# Substitutions at the interface of a nanobody and a DUF5611 protein

The target was a DUF5611 domain-containing protein from Euryarchaeota, represented by this sequence: MQEYPVKRTHIKVLPENITAKITEHFGAAPVEKDGWFTISYGALESMQVKLGDAKKSIIIATVSKQGIEDEQVILDTNKRFRRYLDDVTGYSTKERVKKAKSVE

The starting binder was a 117-residue nanobody: EVQLVESGGGLVQPGGSLTLSCAASGFTFLDYDMAWYRQAPGKKRELVAYILLDGSIDYMKSVKGRFTISRDNAKNSVYLQMNSLRAEDTAVYYCAAIDEDEDKFYWGQGTLVTVSS

A model of the two together, with the target as the first chain:
């Protein structure tokens, strides 16, 4: 499970964007349970996202599917996952990695 | 400059095992997804396994349950443990680093794996 800080310019829109950007990038309606928003898409058996405690970060947990026949499914899924993170956090991949931390 | 150097290829009998290694340098290893690809004679290069920055893993169905990808961030290395090898696993195996910010793949030179009696 990873926690990603959200850039200051994106914090005010974060409560809306955490789910709106799921629909934009994955084309799927998330299911909400206990503050977690969950989808399945492509190579992801699940992606679960919630707001961090201070509403200044997001927490993501992913489960990968057990073997993929089409490599384009893997590549497409991973690209959409990054674009989702880019849009929600306001940081590039290289910026996010410097700021991300594992959470239990 | 991005450098990826594969090692561990060789000749192995069907049912055997090999471990491939890929040593990475010239970039911040933690910024990149890593993958193993392979190219059999007369075939296109194909994905084998993909490991994301957060440690999440995708396998192609052809290798699921037989191959294991891992990364060691302290050693800037990615590995492919190959078990229960079959003749159809014969290929040149390539390490790849994926820079999604630039939409770009970096490739190693490859290491040959031959599975034969």
């Amino acid at each position: 499970m990873q926690e990603y800080p959200v850039k200051r310019t994106h914090i005010k829109v974060l409560p809306e964007n955490i789910t709106a950007k799921i629909t934009e990038h994955f084309g799927a309606a998330p299911v909400e349970k206990d503050g977690w928003f969950t989808i399945s898409y492509g190579a992801l058996e699940s992606m679960q996202v919630k707001l961090g405690d201070a509403k200044k970060s997001i927490i993501i947990a992913t489960v990968s599917k057990q073997g993929i026949e089409d490599e384009q499914v893997i590549l497409d899924t991973n690209k959409r996952f990054r674009r989702y993170l880019d849009d929600v956090t306001g940081y590039s991949t290289k910026e996010r990695v410097k700021k991300a931390k594992s959470v239990e | 400059e991005v450098q990826l150097v594969e090692s561990g290829g060789g000749l192995v009998q069907p049912g055997g095992s090999l471990t491939l290694s890929c040593a990475a340098s010239g970039f911040t290893f933690l910024d990149y997804d890593m993958a193993w690809y392979r190219q059999a004679p007369g075939k296109k290069r194909e994905l084998v396994a993909y490991i994301l920055l957060d440690g999440s893993i995708d396998y192609m169905k052809s290798v699921k349950g037989r191959f294991t990808i891992s990364r060691d961030n302290a050693k800037n290395s990615v590995y492919l443990q190959m078990n229960s090898l079959r003749a159809e696993d014969t290929a040149v195996y390539y390490c790849a680093a994926i820079d999604e910010d630039e939409d770009k793949f970096y490739w190693g030179q490859g290491t040959l794996v031959t599975v034969s009696s």

All structures and binding effects described here were computed rather than measured. Residues are numbered sequentially along each chain, not by an antibody scheme.

The site centred on a target helix bearing I74, L75, N78 and R82. Binder Y50 lay against the first three, binder D58 hydrogen-bonded to N78, and binder D33 formed a salt bridge with R82. On one side, CDR2 and the adjoining framework followed the target loop from Q66 to D70. On the other, binder D31 and L53 met target T93, K94 and V97. Each mutant was made from, and compared with, the best binder so far, termed the incumbent.

## CDR2 against the central helix

Y to F at position 50 gave a far worse predicted binder. The ring still lay against target I74 and L75, but its contact with target N78 disappeared, as did the hydrogen bond from binder D58 to that residue. The tyrosine hydroxyl therefore probably helped organise the polar edge of this hydrophobic patch.

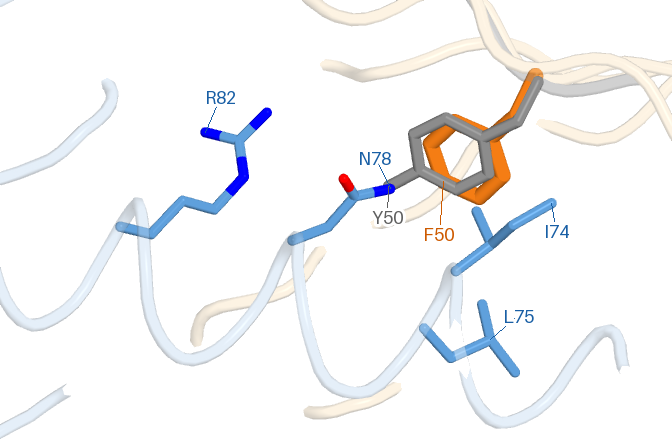
Y to F at position 50, with the old side chain in gray, the new one in orange, and target I74, L75, N78 and R82 in blue. These views use one predicted model apiece and draw its polar contacts as dashes; the discussion ignores those that don't recur across predictions.

With D to N at position 58, predicted affinity increased. The amide kept the contact with target I74 and the hydrogen bond to N78. Nearby, binder I57 exchanged its backbone hydrogen bond to target S64 for one to Q66, and binder Y59 gained backbone bonds to target Q66 and G67. A neutral side chain may have been easier to bury beside isoleucine than a carboxylate. This mutant became the incumbent.

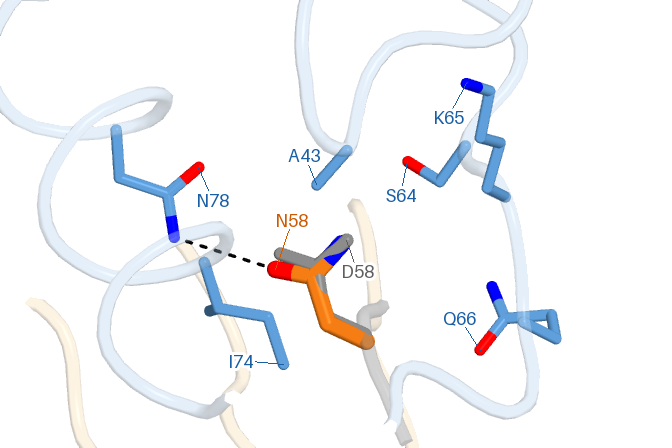
D to N at position 58, with target S64, Q66, I74 and N78.

## CDR3 and the helix face

Next to the incumbent, the mutant with W in place of E at position 102 was predicted to bind far worse. The glutamate had made no stable target contact, and the tryptophan mutant could not be placed on the target with confidence, so the structural cause remained uncertain.

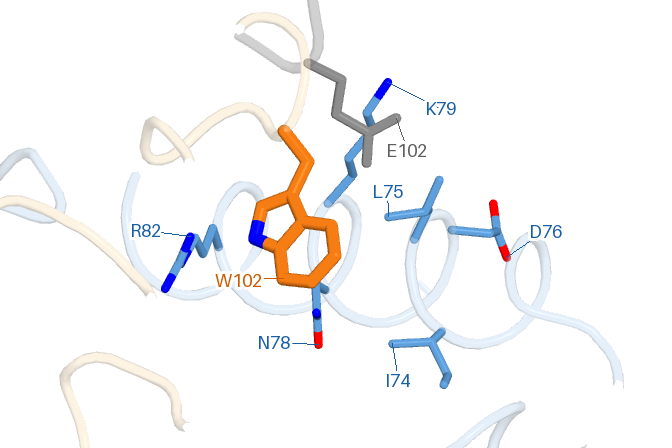
E to W at position 102, with target L75, N78, K79 and R82.

After K to R at position 104, the modelled hold on the target was neither firmer nor looser. Neither basic side chain engaged the target steadily, and a new contact between binder D103 and target K79 brought no evident benefit.

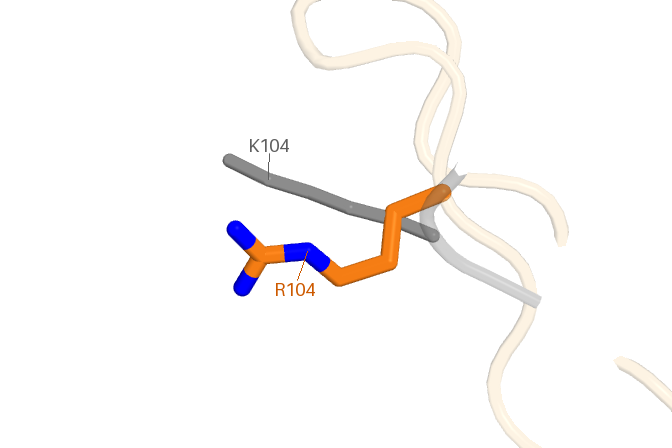
K to R at position 104, with no target residue close enough to draw.

E to D at position 102 likely tied with the incumbent on predicted binding. The shorter acid also lacked a steady partner. Binder D103 gained contact with target K79 and a salt bridge to R82, while binder D54 lost contact with target Q2.

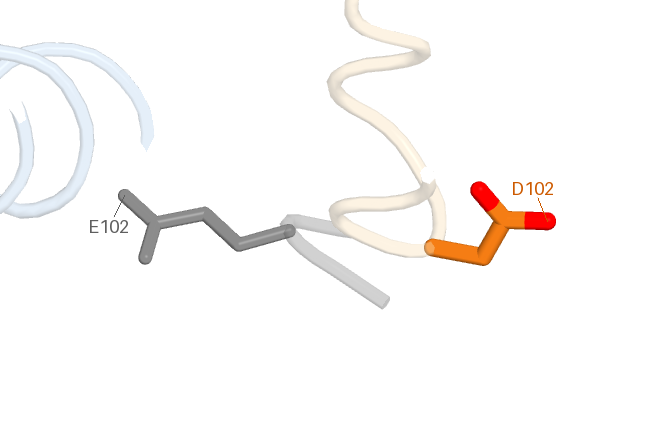
E to D at position 102, with the old binder laid onto the new pose and no target residue in range.

D to F at position 99 produced no appreciable change in predicted binding. The ring, like the acid before it, found no lasting target contact, and binder D54 again parted from target Q2.

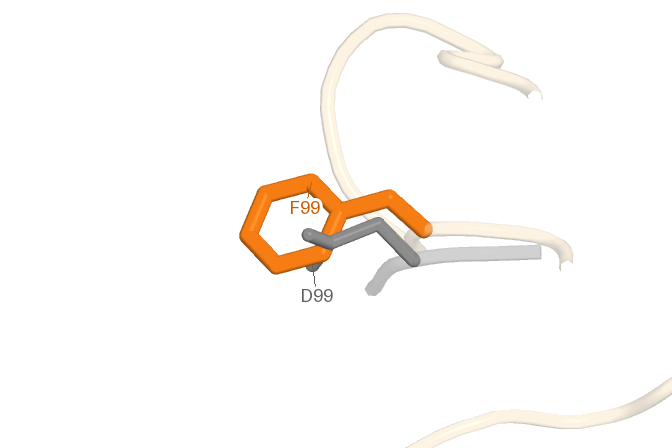
D to F at position 99, with no target residue near enough to show.

With Y to N at position 50, predicted affinity decreased sharply. Where tyrosine had covered target I74, L75 and N78, asparagine only grazed I74 and N78. Binder N58 lost its hydrogen bond to target N78, binder Y59 its backbone bond to target Q66, and binder D54 its contact with target Q2. Taken with the phenylalanine result, this suggested that the position needed both a large ring and a polar tip.

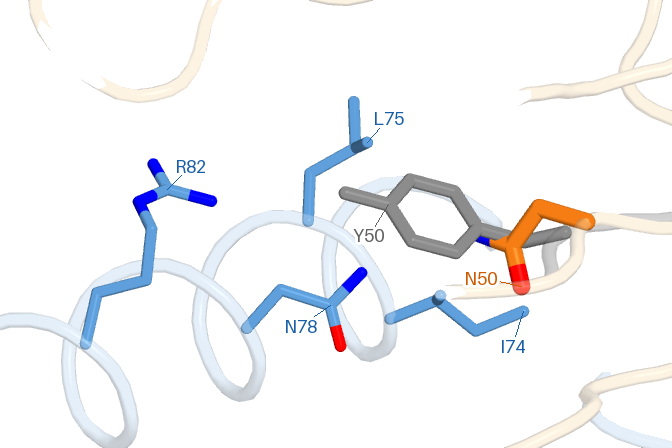
Y to N at position 50, with target I74, L75, N78 and R82.

The mutant carrying D to A at position 99 was predicted to bind about as well as the incumbent. Neither residue made steady target contact, consistent with a side chain that contributed little in this pose.

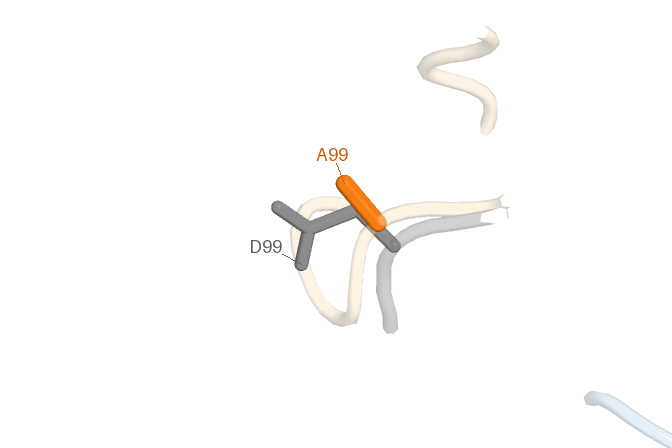
D to A at position 99, with no target residue in range.

## CDR1 and CDR2 at the margins

D to L at position 31 left the modelled hold about as firm as before. Leucine kept the contact with target K94 and also reached V97, but this added nonpolar contact brought no clear advantage.

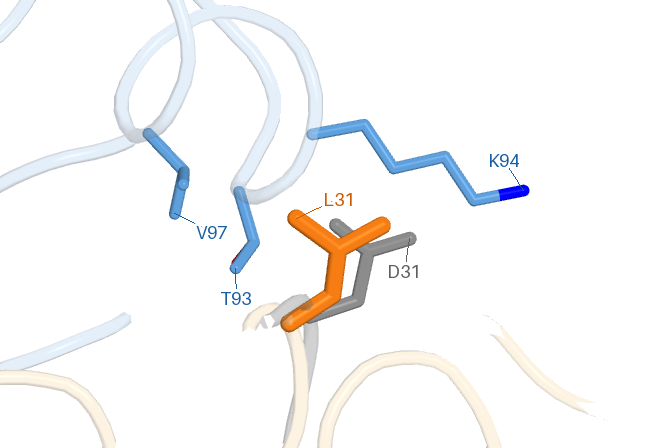
D to L at position 31, with target T93, K94 and V97.

I to H at position 57 was a likely tie on predicted binding. Both residues bonded to target Q66 through the backbone, which may explain the tolerance. Binder N58 gained a hydrogen bond to the backbone of target K65, and binder Y59 settled against target Q66, without evident effect.

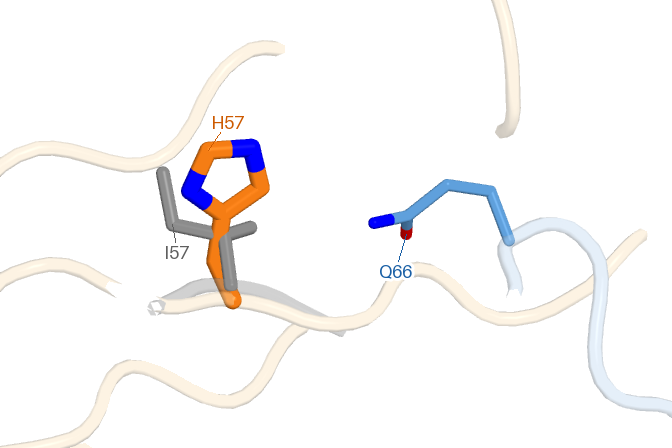
I to H at position 57, with target Q66.

L to I at position 53 yielded a better predicted binder. In the incumbent, leucine had only brushed target T93, whereas isoleucine rested against target V97. Branching closer to the backbone probably presented a better-fitting surface to the valine. This mutant, which retained N58, became the incumbent.

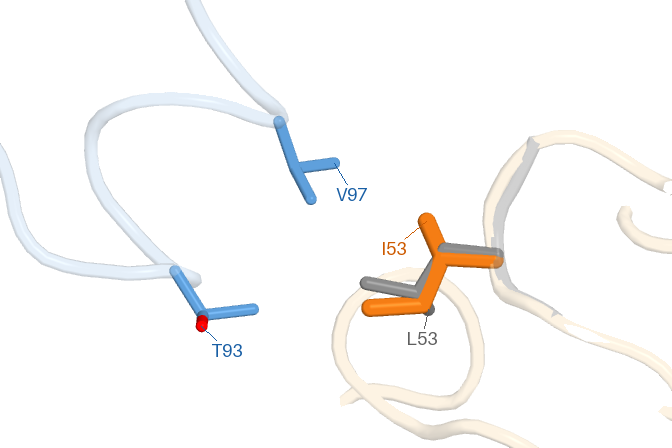
L to I at position 53, with target T93 and V97.

## The CDRs around target N78 and R82

When Y to H at position 50 was combined with F to V at position 105, predicted affinity fell steeply. Histidine kept contact with target I74 but lost the tyrosine's contacts with L75 and N78 and the hydrogen bond it now made to R82. Valine gave up the phenylalanine's faint contact with target L75. Binder N58 again lost its bond to target N78, and new contacts from binder D99 and D101 around target T93 and K94 did not compensate. The pattern resembled the earlier losses at position 50, although the two substitutions were not separated.

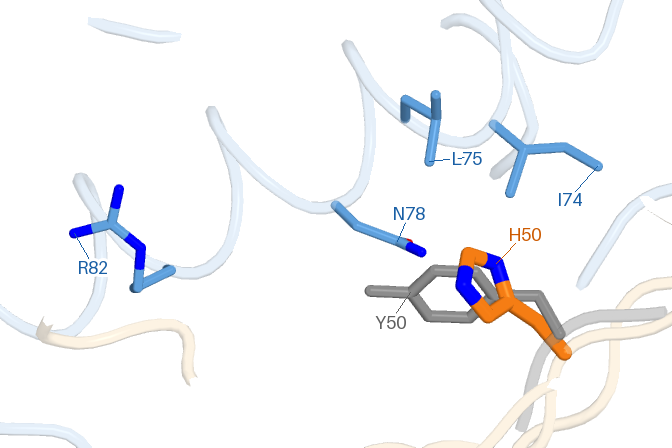
Y to H at position 50, with target I74, L75, N78 and R82.

With D to E at position 99, the nanobody was predicted to bind worse than the incumbent. Neither acid had a steady target partner. Binder F105 lay more closely on target L75, but binder E100 approached target D86, and repulsion between these carboxylates may have contributed to the loss.

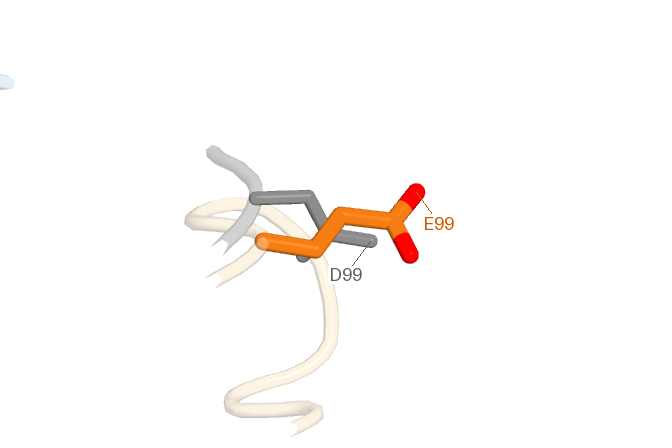
D to E at position 99, with no target residue close enough to draw.

D to S at position 33, together with D to F at position 54, made the modelled hold far looser. Serine replaced the salt bridge to target R82 with a hydrogen bond to N78. Phenylalanine lay among target L44, T62, N78 and F81, whereas aspartate had touched Q2. The pose shifted, and despite new contacts from binder L30, Y37 and S56, binder L47 lost its hold on target E71 and I74. Accommodating the ring may have displaced the framework, but neither substitution was tested alone.

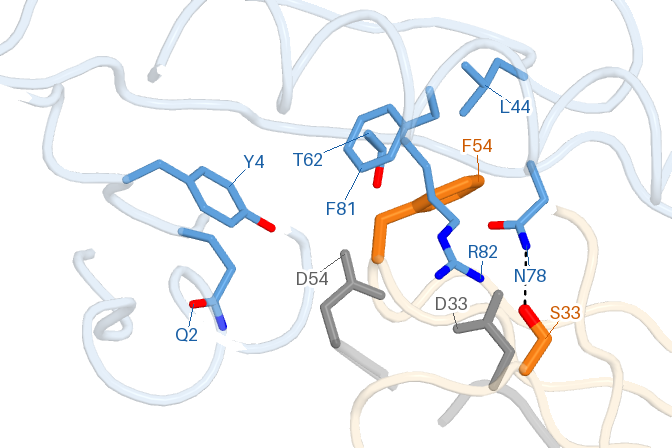
D to F at position 54 and D to S at position 33, with target Q2, L44, T62, N78, F81 and R82.

D to N at position 33, paired with I to T at position 57, likely beat the incumbent on predicted binding. Asparagine gave up the salt bridge to target R82 and found no steady replacement, while the backbone bond from position 57 returned from target Q66 to S64. In CDR3, D99 gained a salt bridge to target K94, and D101 met target T93 and bonded to the K94 backbone. These contacts may have helped, although they had not rescued the mutant bearing H50 and V105. Neither substitution could be credited alone, and both passed into the new incumbent.

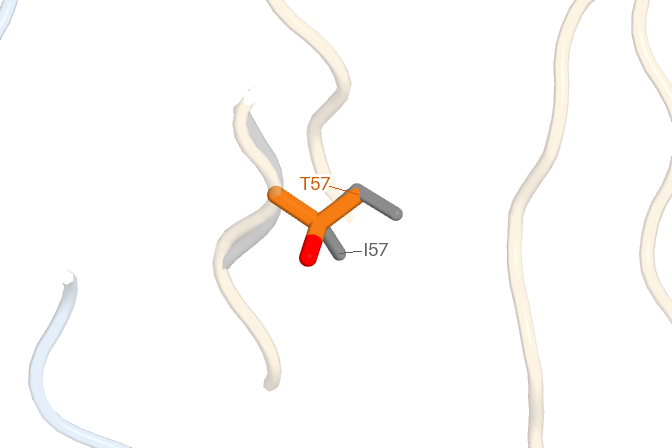
I to T at position 57, with no target residue near enough to show.

## Both flanks of the central helix

D to P at position 31 with D to L at position 101 gave a worse predicted binder. Proline preserved the contact with target K94. Binder D101, although close to the like charge of target D86, had hydrogen-bonded to target T93 and K94 and formed a salt bridge with the latter. Leucine lay against target R82 and R83 instead. Binder D99 lost its salt bridge and E100 its hydrogen bonds, while L30, L52 and E100 gained packing contacts. Loss of the polar network was a plausible cause, though a contribution from proline could not be excluded.

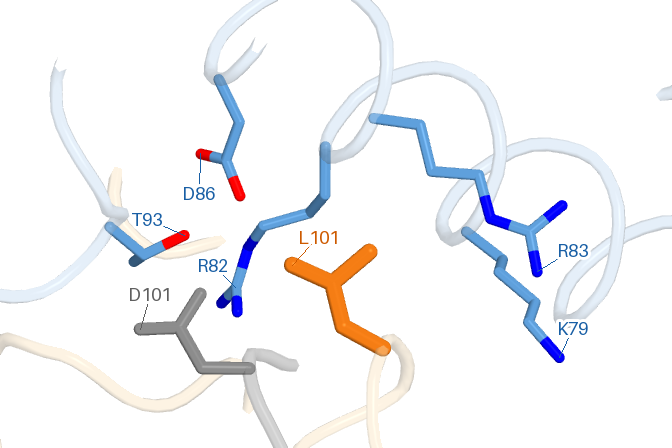
D to L at position 101, with the old binder laid onto the new pose beside target R82, R83, D86 and T93.

With Y to L at position 59, predicted affinity was maintained. Packing against target Q66 gave way to a backbone hydrogen bond, and the main-chain pairing with target G67 and I68 survived. This position appeared to act chiefly through its backbone. The incumbent was retained.

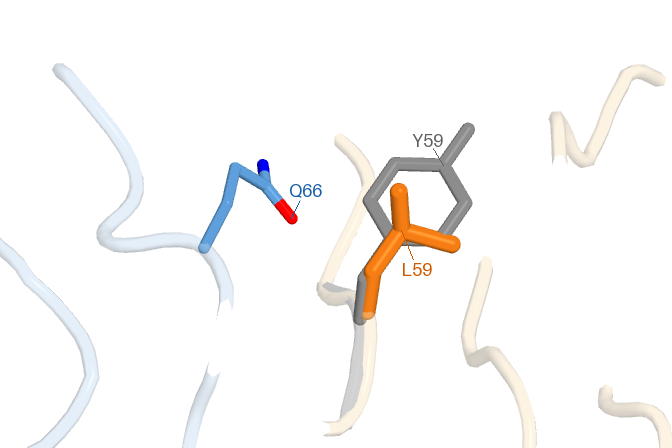
Y to L at position 59, with target Q66.

Compared with the incumbent, the mutant carrying E to M at position 100 was expected to bind worse. Glutamate had lain against target R82, bonded to it through the backbone, and hydrogen-bonded to target T93. Methionine lay along target N78, K79 and R82 in a different pose, without those bonds. Nonpolar contact apparently did not make up for the polar anchoring.

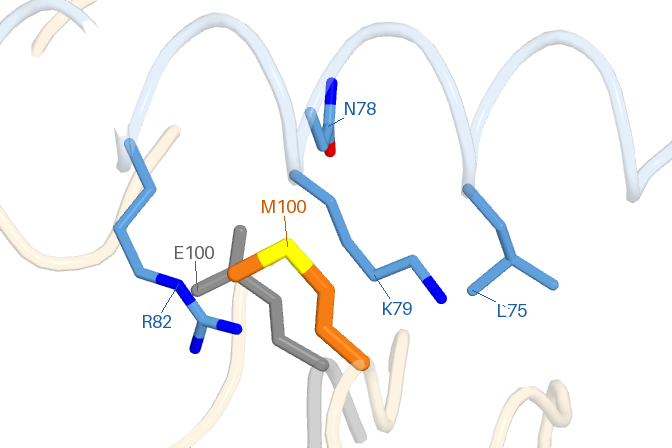
E to M at position 100, with the old binder laid onto the new pose beside target L75, N78, K79 and R82.

## The interface as a whole

The best design combined D to N at position 33, L to I at position 53, I to T at position 57 and D to N at position 58. It was predicted to bind far better than the start, and its interface was modelled with confidence.

Its sequence was: EVQLVESGGGLVQPGGSLTLSCAASGFTFLDYNMAWYRQAPGKKRELVAYILIDGSTNYMKSVKGRFTISRDNAKNSVYLQMNSLRAEDTAVYYCAAIDEDEDKFYWGQGTLVTVSS

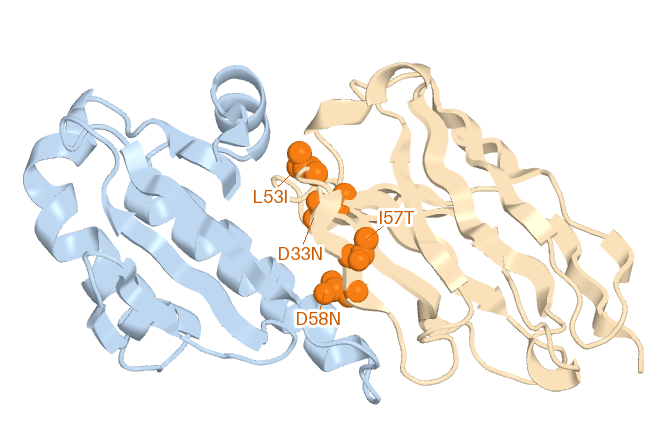
The whole final complex, with the target in pale blue, the binder in pale orange and the side chains that differ from the start as orange spheres.

At the centre of the site, the predictions favoured tyrosine at binder position 50, spanning target I74, L75 and N78, beside a neutral amide at position 58 that bonded to N78. At the margin they preferred isoleucine to leucine at position 53, against target V97. Along the target stretch from S64 to E71, binder positions 57 and 59 supplied backbone bonds and tolerated other side chains, while framework L47, M60, K61 and K64 made contacts but were never varied. Binder N33 and T57 were favoured as a pair.

In CDR3, the predictions favoured an acidic surface facing target R82, T93 and K94, with E100 and D101 making hydrogen bonds and D99 and D103 adding salt bridges. They argued against replacing binder Y50, disturbing the L47 contact, lengthening D99 to glutamate or placing tryptophan at position 102. Added hydrophobic contact was no assurance of better predicted binding, and the mutants that exchanged CDR3 hydrogen bonds for it fared worse.